User: What chemical problem does this site on the TusE/DsrC/DsvC family sulfur relay protein from Desulforegula conservatrix pose for a 72-residue minibinder?
Target: MATNVDFQGKTFVVDEDGFLEDFNTYTAEWVDYCKKEEGIETLSDEHWQVINVLQDYYKKNGIAPMVRVLSKLTGFKLKHIYELFPSGPGKGACKMAGLPKPTGCV
Starting binder: NFFAGRFSREELDELEDDLMIFAAYANAFIEALRRGASERELERILREMRLSYEEFYEKLMEYMRRRAREAQ

Structure prediction before any mutation:
Amino acid sequence: MATNVDFQGKTFVVDEDGFLEDFNTYTAEWVDYCKKEEGIETLSDEHWQVINVLQDYYKKNGIAPMVRVLSKLTGFKLKHIYELFPSGPGKGACKMAGLPKPTGCV
Amino acid sequence: NFFAGRFSREELDELEDDLMIFAAYANAFIEALRRGASERELERILREMRLSYEEFYEKLMEYMRRRAREAQ
Repeated sequence: MATNVDFQGKTFVVDEDGFLEDFNTYTAEWVDYCKKEEGIETLSDEHWQVINVLQDYYKKNGIAPMVRVLSKLTGFKLKHIYELFPSGPGKGACKMAGLPKPTGCV
Repeated sequence: NFFAGRFSREELDELEDDLMIFAAYANAFIEALRRGASERELERILREMRLSYEEFYEKLMEYMRRRAREAQ
């Protein structure tokens, strides 16, 4: 069920879909791994805005926001979120933010 | 055209966003059904689909009312 990902001397425990098992193990190296997987060389201010909103919401609520809520909180339309994260708000943005797999992962 | 006037680019972008969110969760709902997902998961996806459709419809009606007022 859980497996390991080794990246730049760090080991991360991930679920079967590659999401971080424990948000408390989130580090800068996790972001570096995920951006490489997404093909993103450098994260923009807009990328960080999405990540920060996701992490803040998760810390408060214990779950990732559904896409409609994420869009309202960031002010970004879903189309723009896919432009920032080609794998989408779930497999792209939530994963990079260190969150567990969201409900109805889009 | 019975829908007098045209919606602005901004208005169409707002309508499009709600429809994209609806479509994403509609696809996720069908996939969840095929997977045998729990009732809790299915209900949460359906709720988001309904809210996205309701926002779309409310915006569309508001934009149509704007056009009607502008035509007076």

Advisor: It mixes positive charges (R68, K72, K77, K79) with nonpolar side chains (M66, V67, L78, V106), so the binder's two contacting helices face both charged and greasy surface. Residues mentioned here belong to the binder up to position 55 and to the target above that. Every structure and effect on binding comes from computation, not experiment.

User: The first candidate is D17E, R44F and L51N. On helix 1, D17 touches target K77 and hydrogen-bonds to the L78 backbone. On helix 2, R44 contacts M66 and bonds to T103, and L51 rests on R68. Does the association weaken or strengthen?

Advisor: It is predicted to weaken. E17 adds a hydrogen bond to target S71, but F44 cannot bond to T103, N51 hardly reaches R68, and binder Y25 loses its bond to the V67 backbone. The losses probably outweigh the gain.

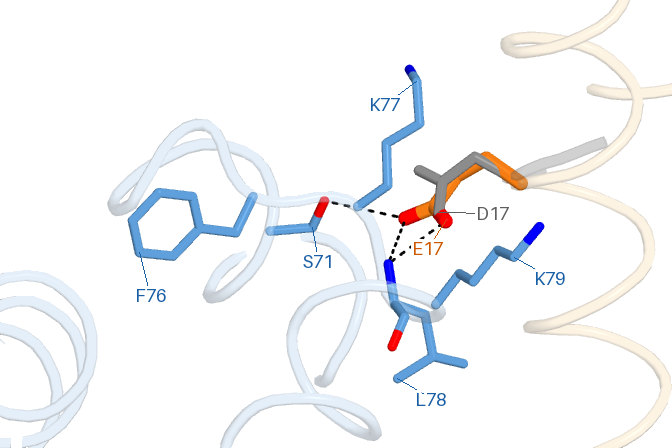
D17E near target S71, K77 and L78, with the old side chain gray, the new one orange and target residues blue. Here and below, any dashes link polar atoms that lie close in one sampled model; a bond that most other predictions lack is treated as absent in the text.

User: Next come A28Q, R44Y and E48D. A28 sits against target G104, R44 against M66 and T103, and E48 touches M66 and pairs with R68. What is the expected outcome?

Advisor: Likely much impaired, with no reliable placement of the binder. Glutamine may be too large beside G104, but no swap is isolated.

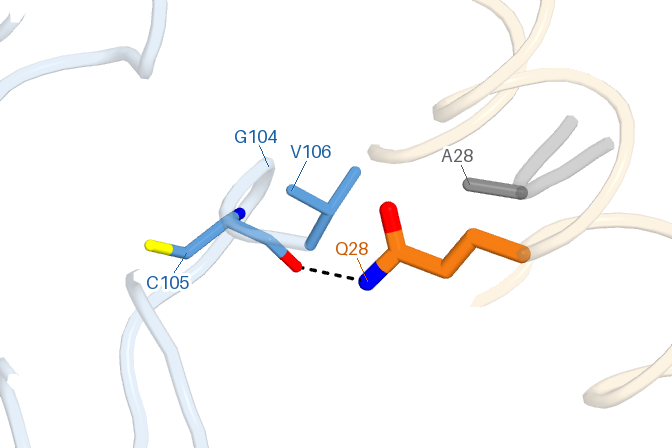
A28Q beside target G104, C105 and V106.

User: Take D17Y, M20E and A24L, where the old residues meet target K77 and L78, K79, and V106, respectively. Which way does binding move?

Advisor: Sharply downward, as modelled. L24 gains target V67 and L78, but Y17 drops the L78 backbone bond, E20 makes little contact, and binder E48 loses its salt bridge to R68. Extra nonpolar packing apparently cannot compensate.

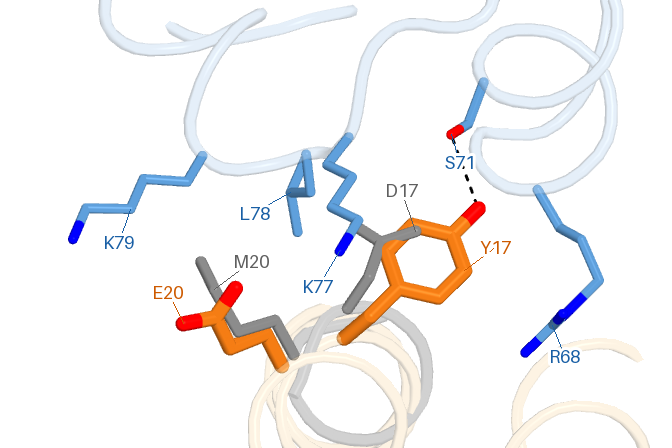
D17Y and M20E near target S71, K77, L78 and K79.

User: E14M, D17Y and A24S replace a salt bridge to target K77, the L78 backbone bond and a V106 contact. Better, worse or a tie?

Advisor: Worse, by prediction, and the binder sits differently. M14 lands on target V67 and L78, Y17 around P65 and P89, and S24 on I63. The two removed acids may have helped position helix 1.

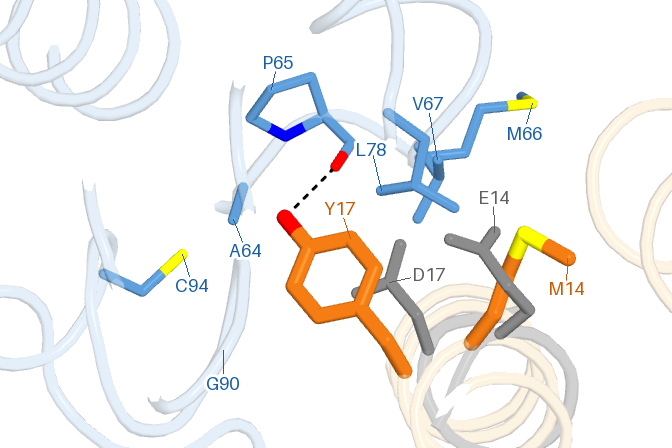
D17Y and E14M, with the binders superimposed, near target P65, M66, V67 and L78.

User: Is binding lost with D17E, I45V and L51K? D17 bonds to the target's L78 backbone, I45 touches G104, and L51 touches R68.

Advisor: Yes, predicted binding declines steeply. E17 keeps that bond and V45 that contact, but K51 puts a positive charge against R68, a plausible source of repulsion. Binder Y25 also loses its backbone bond.

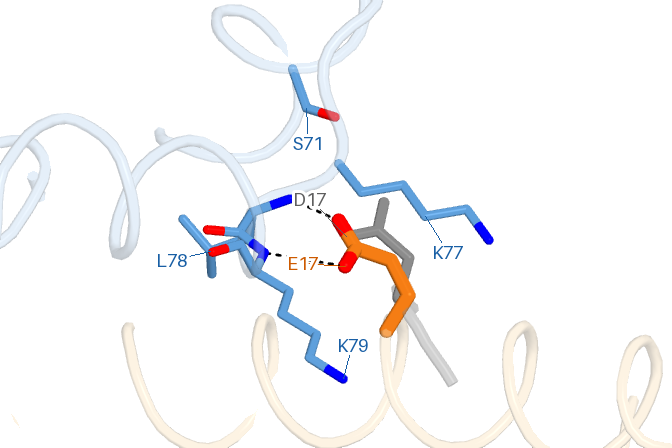
D17E near target S71, K77, L78 and K79.

User: Consider Y25A, A28K and E41Q. Y25 lies across target M66, V67 and V106, A28 meets G104, and E41 grazes T103 and G104. Is the association weaker or stronger?

Advisor: Far weaker in the prediction, which finds no dependable arrangement. Alanine removes a large contact surface and lysine may crowd G104; either could be responsible.

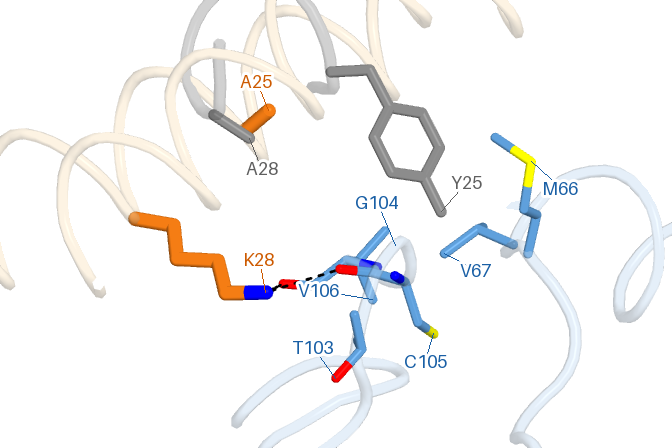
Y25A and A28K near target M66, V67, G104 and V106.

User: What is expected of A24G, E31D and E55D? A24 touches target V106, E31 has no steady partner, and E55 pairs with R68 and K72.

Advisor: Binding is likely improved, and this becomes the parent sequence. D55 keeps both salt bridges, G24 only brushes V106, and D31 stays free. Binder Y25 gains packing and a backbone bond with target R68, while binder R47 no longer sits near that like charge. Slight resettling may explain the gain.

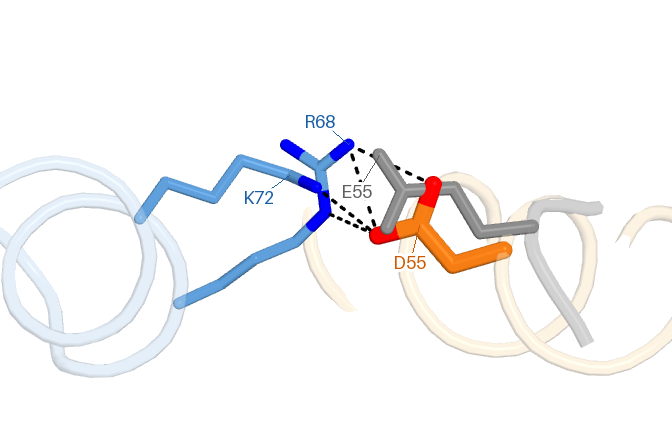
E55D facing target R68 and K72.

User: Now D17N, R44Y and E48D. In this parent, D17 contacts target K77 and L78, R44 touches T103, and E48 meets M66 and R68. In which direction does binding change?

Advisor: Upward, as computed, so all three swaps join the parent sequence. N17 keeps the L78 backbone bond and adds one to target S71, perhaps because its amide can both donate and accept. Y44 makes little contact, and D48 loses the R68 salt bridge. Those two swaps also accompanied A28Q, which casts suspicion on the glutamine, although the parent differed.

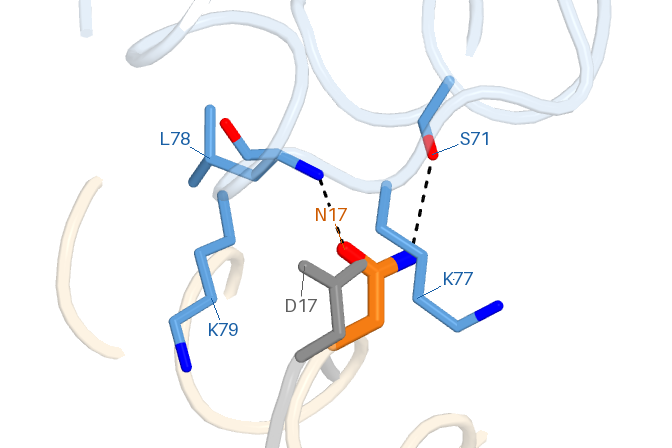
D17N near target S71, K77 and L78.

User: E14 pairs with target K77, and Y25 spans M66, V67, R68 and V106. Is E14D with Y25T better, worse or tied?

Advisor: Much worse, by prediction. D14 retains the salt bridge, but T25 scarcely reaches M66, and binder N17 loses its S71 bond. Threonine is probably too short to cover this patch.

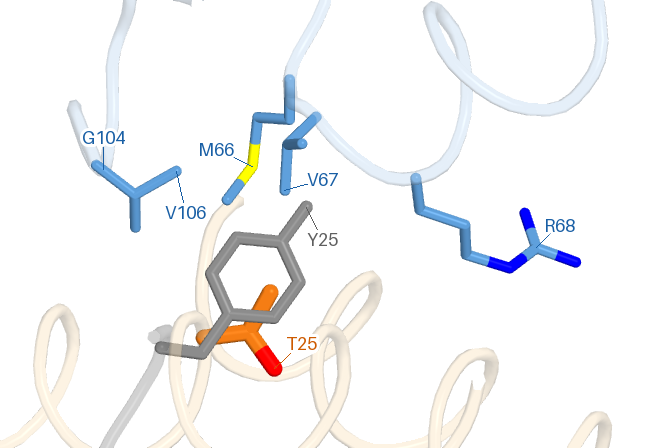
Y25T near target M66, V67, R68 and V106.

User: N17 bonds to target S71 and L78, and I21 lies against R68 and L78. Do N17H and I21Q cost binding?

Advisor: Yes, heavily in the model, which cannot place the binder with confidence. Histidine may not fit the asparagine's bonding geometry, and glutamine makes a nonpolar contact polar.

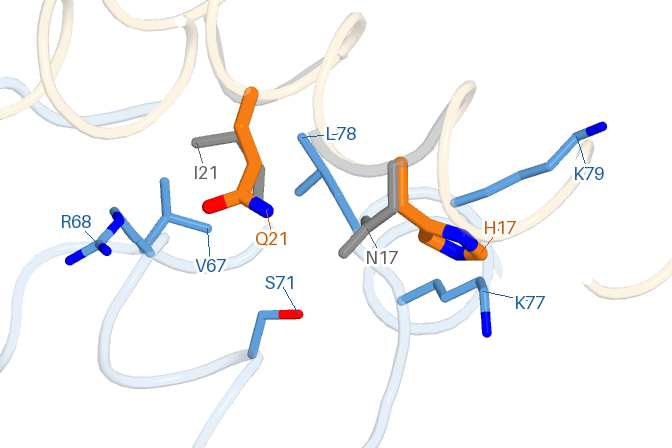
N17H and I21Q, overlaid on the parent complex, near target R68, S71, K77 and L78.

User: Do D13S and Y44F weaken or strengthen the association? D13 touches target K77, and Y44 skims M66 and T103.

Advisor: Neither, as predicted, and the parent sequence stays. S13 hydrogen-bonds to K77 and F44 rests on T103, suggesting that neither the acid nor the tyrosine hydroxyl is essential.

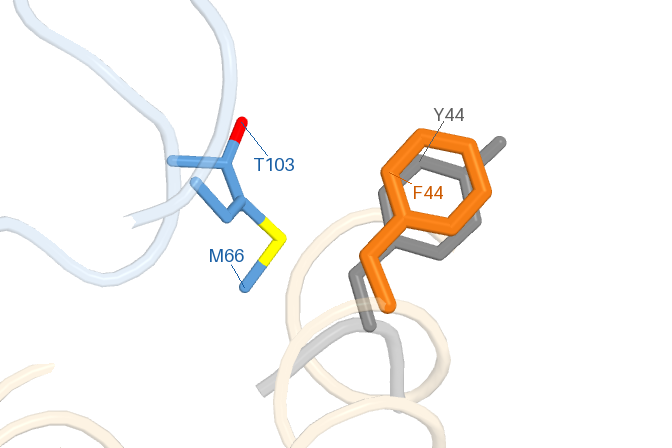
Y44F beside target M66 and T103.

User: D13 and E14 both engage target K77, the latter through a salt bridge. What should D13Y with E14P do?

Advisor: Binding is likely greatly impaired. Both new residues nearly lose K77, and binder E16 loses its salt bridge to K79. Proline may also distort helix 1.

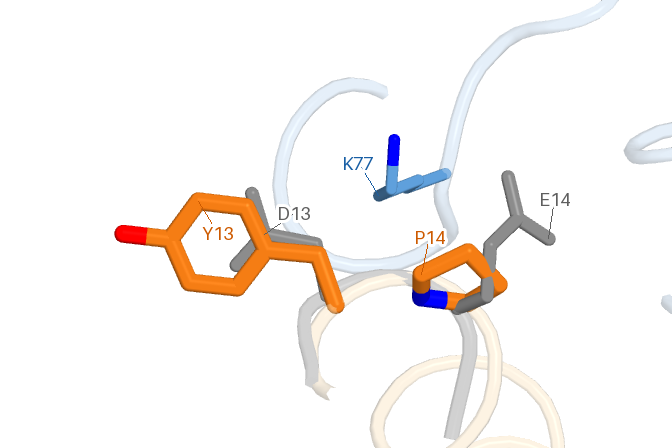
D13Y and E14P beside target K77.

User: E14L, A28G and L51A change contacts with target K77, G104 and R68, respectively. Where does binding go?

Advisor: Far downward in the prediction. L14 touches K77 without pairing charges, although binder E10 picks up a salt bridge there. G28 pulls away from G104, A51 still meets R68, and binder Y25 loses V106. Several modest losses may add up.

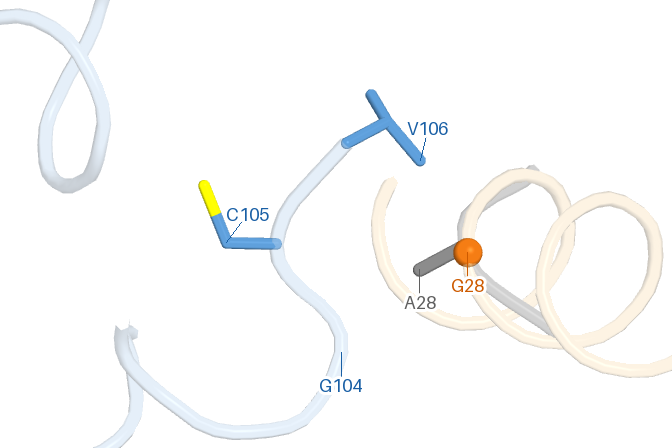
A28G near target G104, C105 and V106.

User: E16 pairs with target K79, and D48 touches M66. Would you call E16D with D48G better, worse or a tie?

Advisor: A predicted tie, leaving the parent sequence unchanged. Both contacts fade and binder Y25 loses M66 and R68, while M20 gains target Y82 and I21 gains V67. These shifts may cancel.

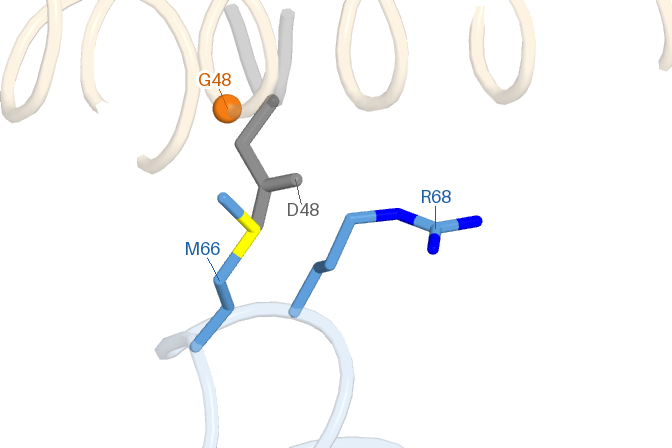
D48G near target M66 and R68.

User: Is binding lost with G24W and Y25M? G24 only brushes target V106, while Y25 packs broadly and bonds to the V67 and R68 backbones.

Advisor: Yes, modelled binding declines. W24 contacts target V67, L78, Y82, P89 and V106 and hydrogen-bonds to Y82, while M25 keeps M66 and V67 without the backbone bonds. The contacts alone do not explain the decline, though tryptophan may be too bulky.

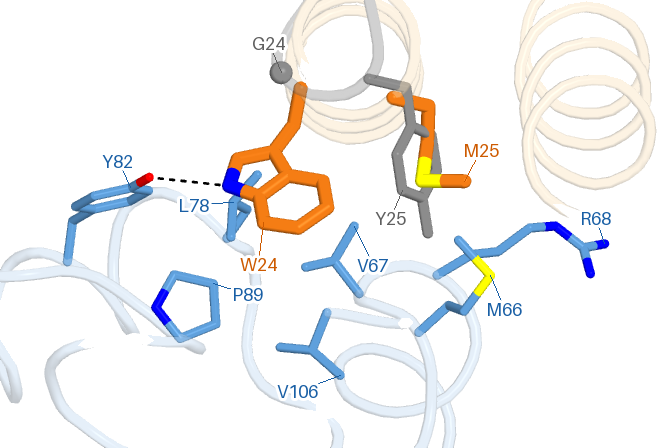
G24W and Y25M near target M66, V67, L78, Y82 and V106.

User: Do G24E and Y25L, replacing that same light V106 contact and broadly packed tyrosine, weaken or strengthen the association?

Advisor: They are predicted to strengthen it, and both are kept. E24 lies along target V67 and L78 and hydrogen-bonds to Y82, L25 covers M66 and V67, and binder Y44 gains I63 and M66. Slimmer glutamate may reach Y82 without crowding, but leucine could equally account for the gain.

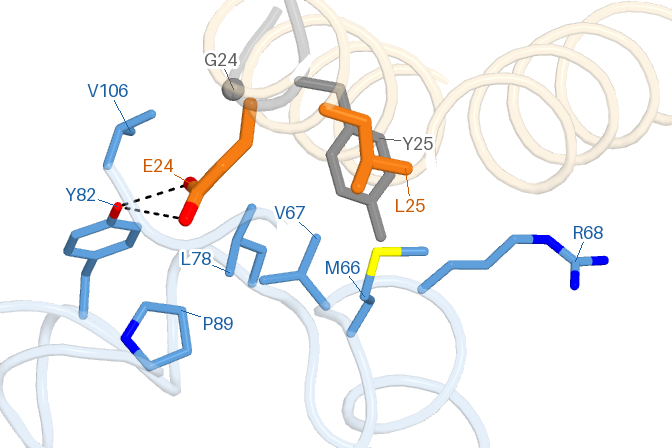
G24E and Y25L near target M66, V67, L78 and Y82.

User: Which design is best overall, and what does this target want?

Advisor: That last candidate is best, with a confidently modelled interface and far better predicted binding than the start. It carries D17N, A24E, Y25L, E31D, R44Y, E48D and E55D.
Best binder: NFFAGRFSREELDELENDLMIFAELANAFIDALRRGASERELEYILRDMRLSYEDFYEKLMEYMRRRAREAQ

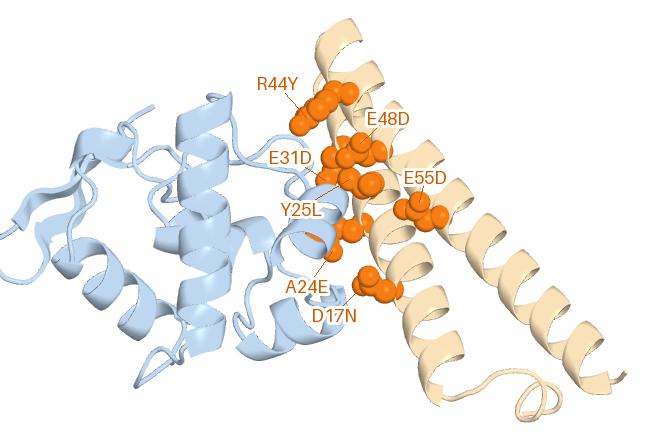
The whole complex, with the target pale blue, the binder pale orange and side chains changed from the start as orange spheres.

The predictions favor binder acids at 14 and 55, facing target K77 and the R68/K72 pair, and asparagine at 17 to bond with S71 and the L78 backbone. Between them, they favor nonpolar M20, I21 and L51 against L78, K79 and R68, a sizeable residue at 25 over M66 and V67, and alanine at 28 against G104. Glutamate at 24, reaching Y82, does well alongside leucine at 25. Binder positions 13, 16, 44 and 48 look more tolerant.

The predictions disfavor candidates with rings at 17, short side chains at 25, bulk at 28, no acid at 14, or lysine at 51 beside target R68. Because every candidate combines swaps, these single-position preferences remain inferences.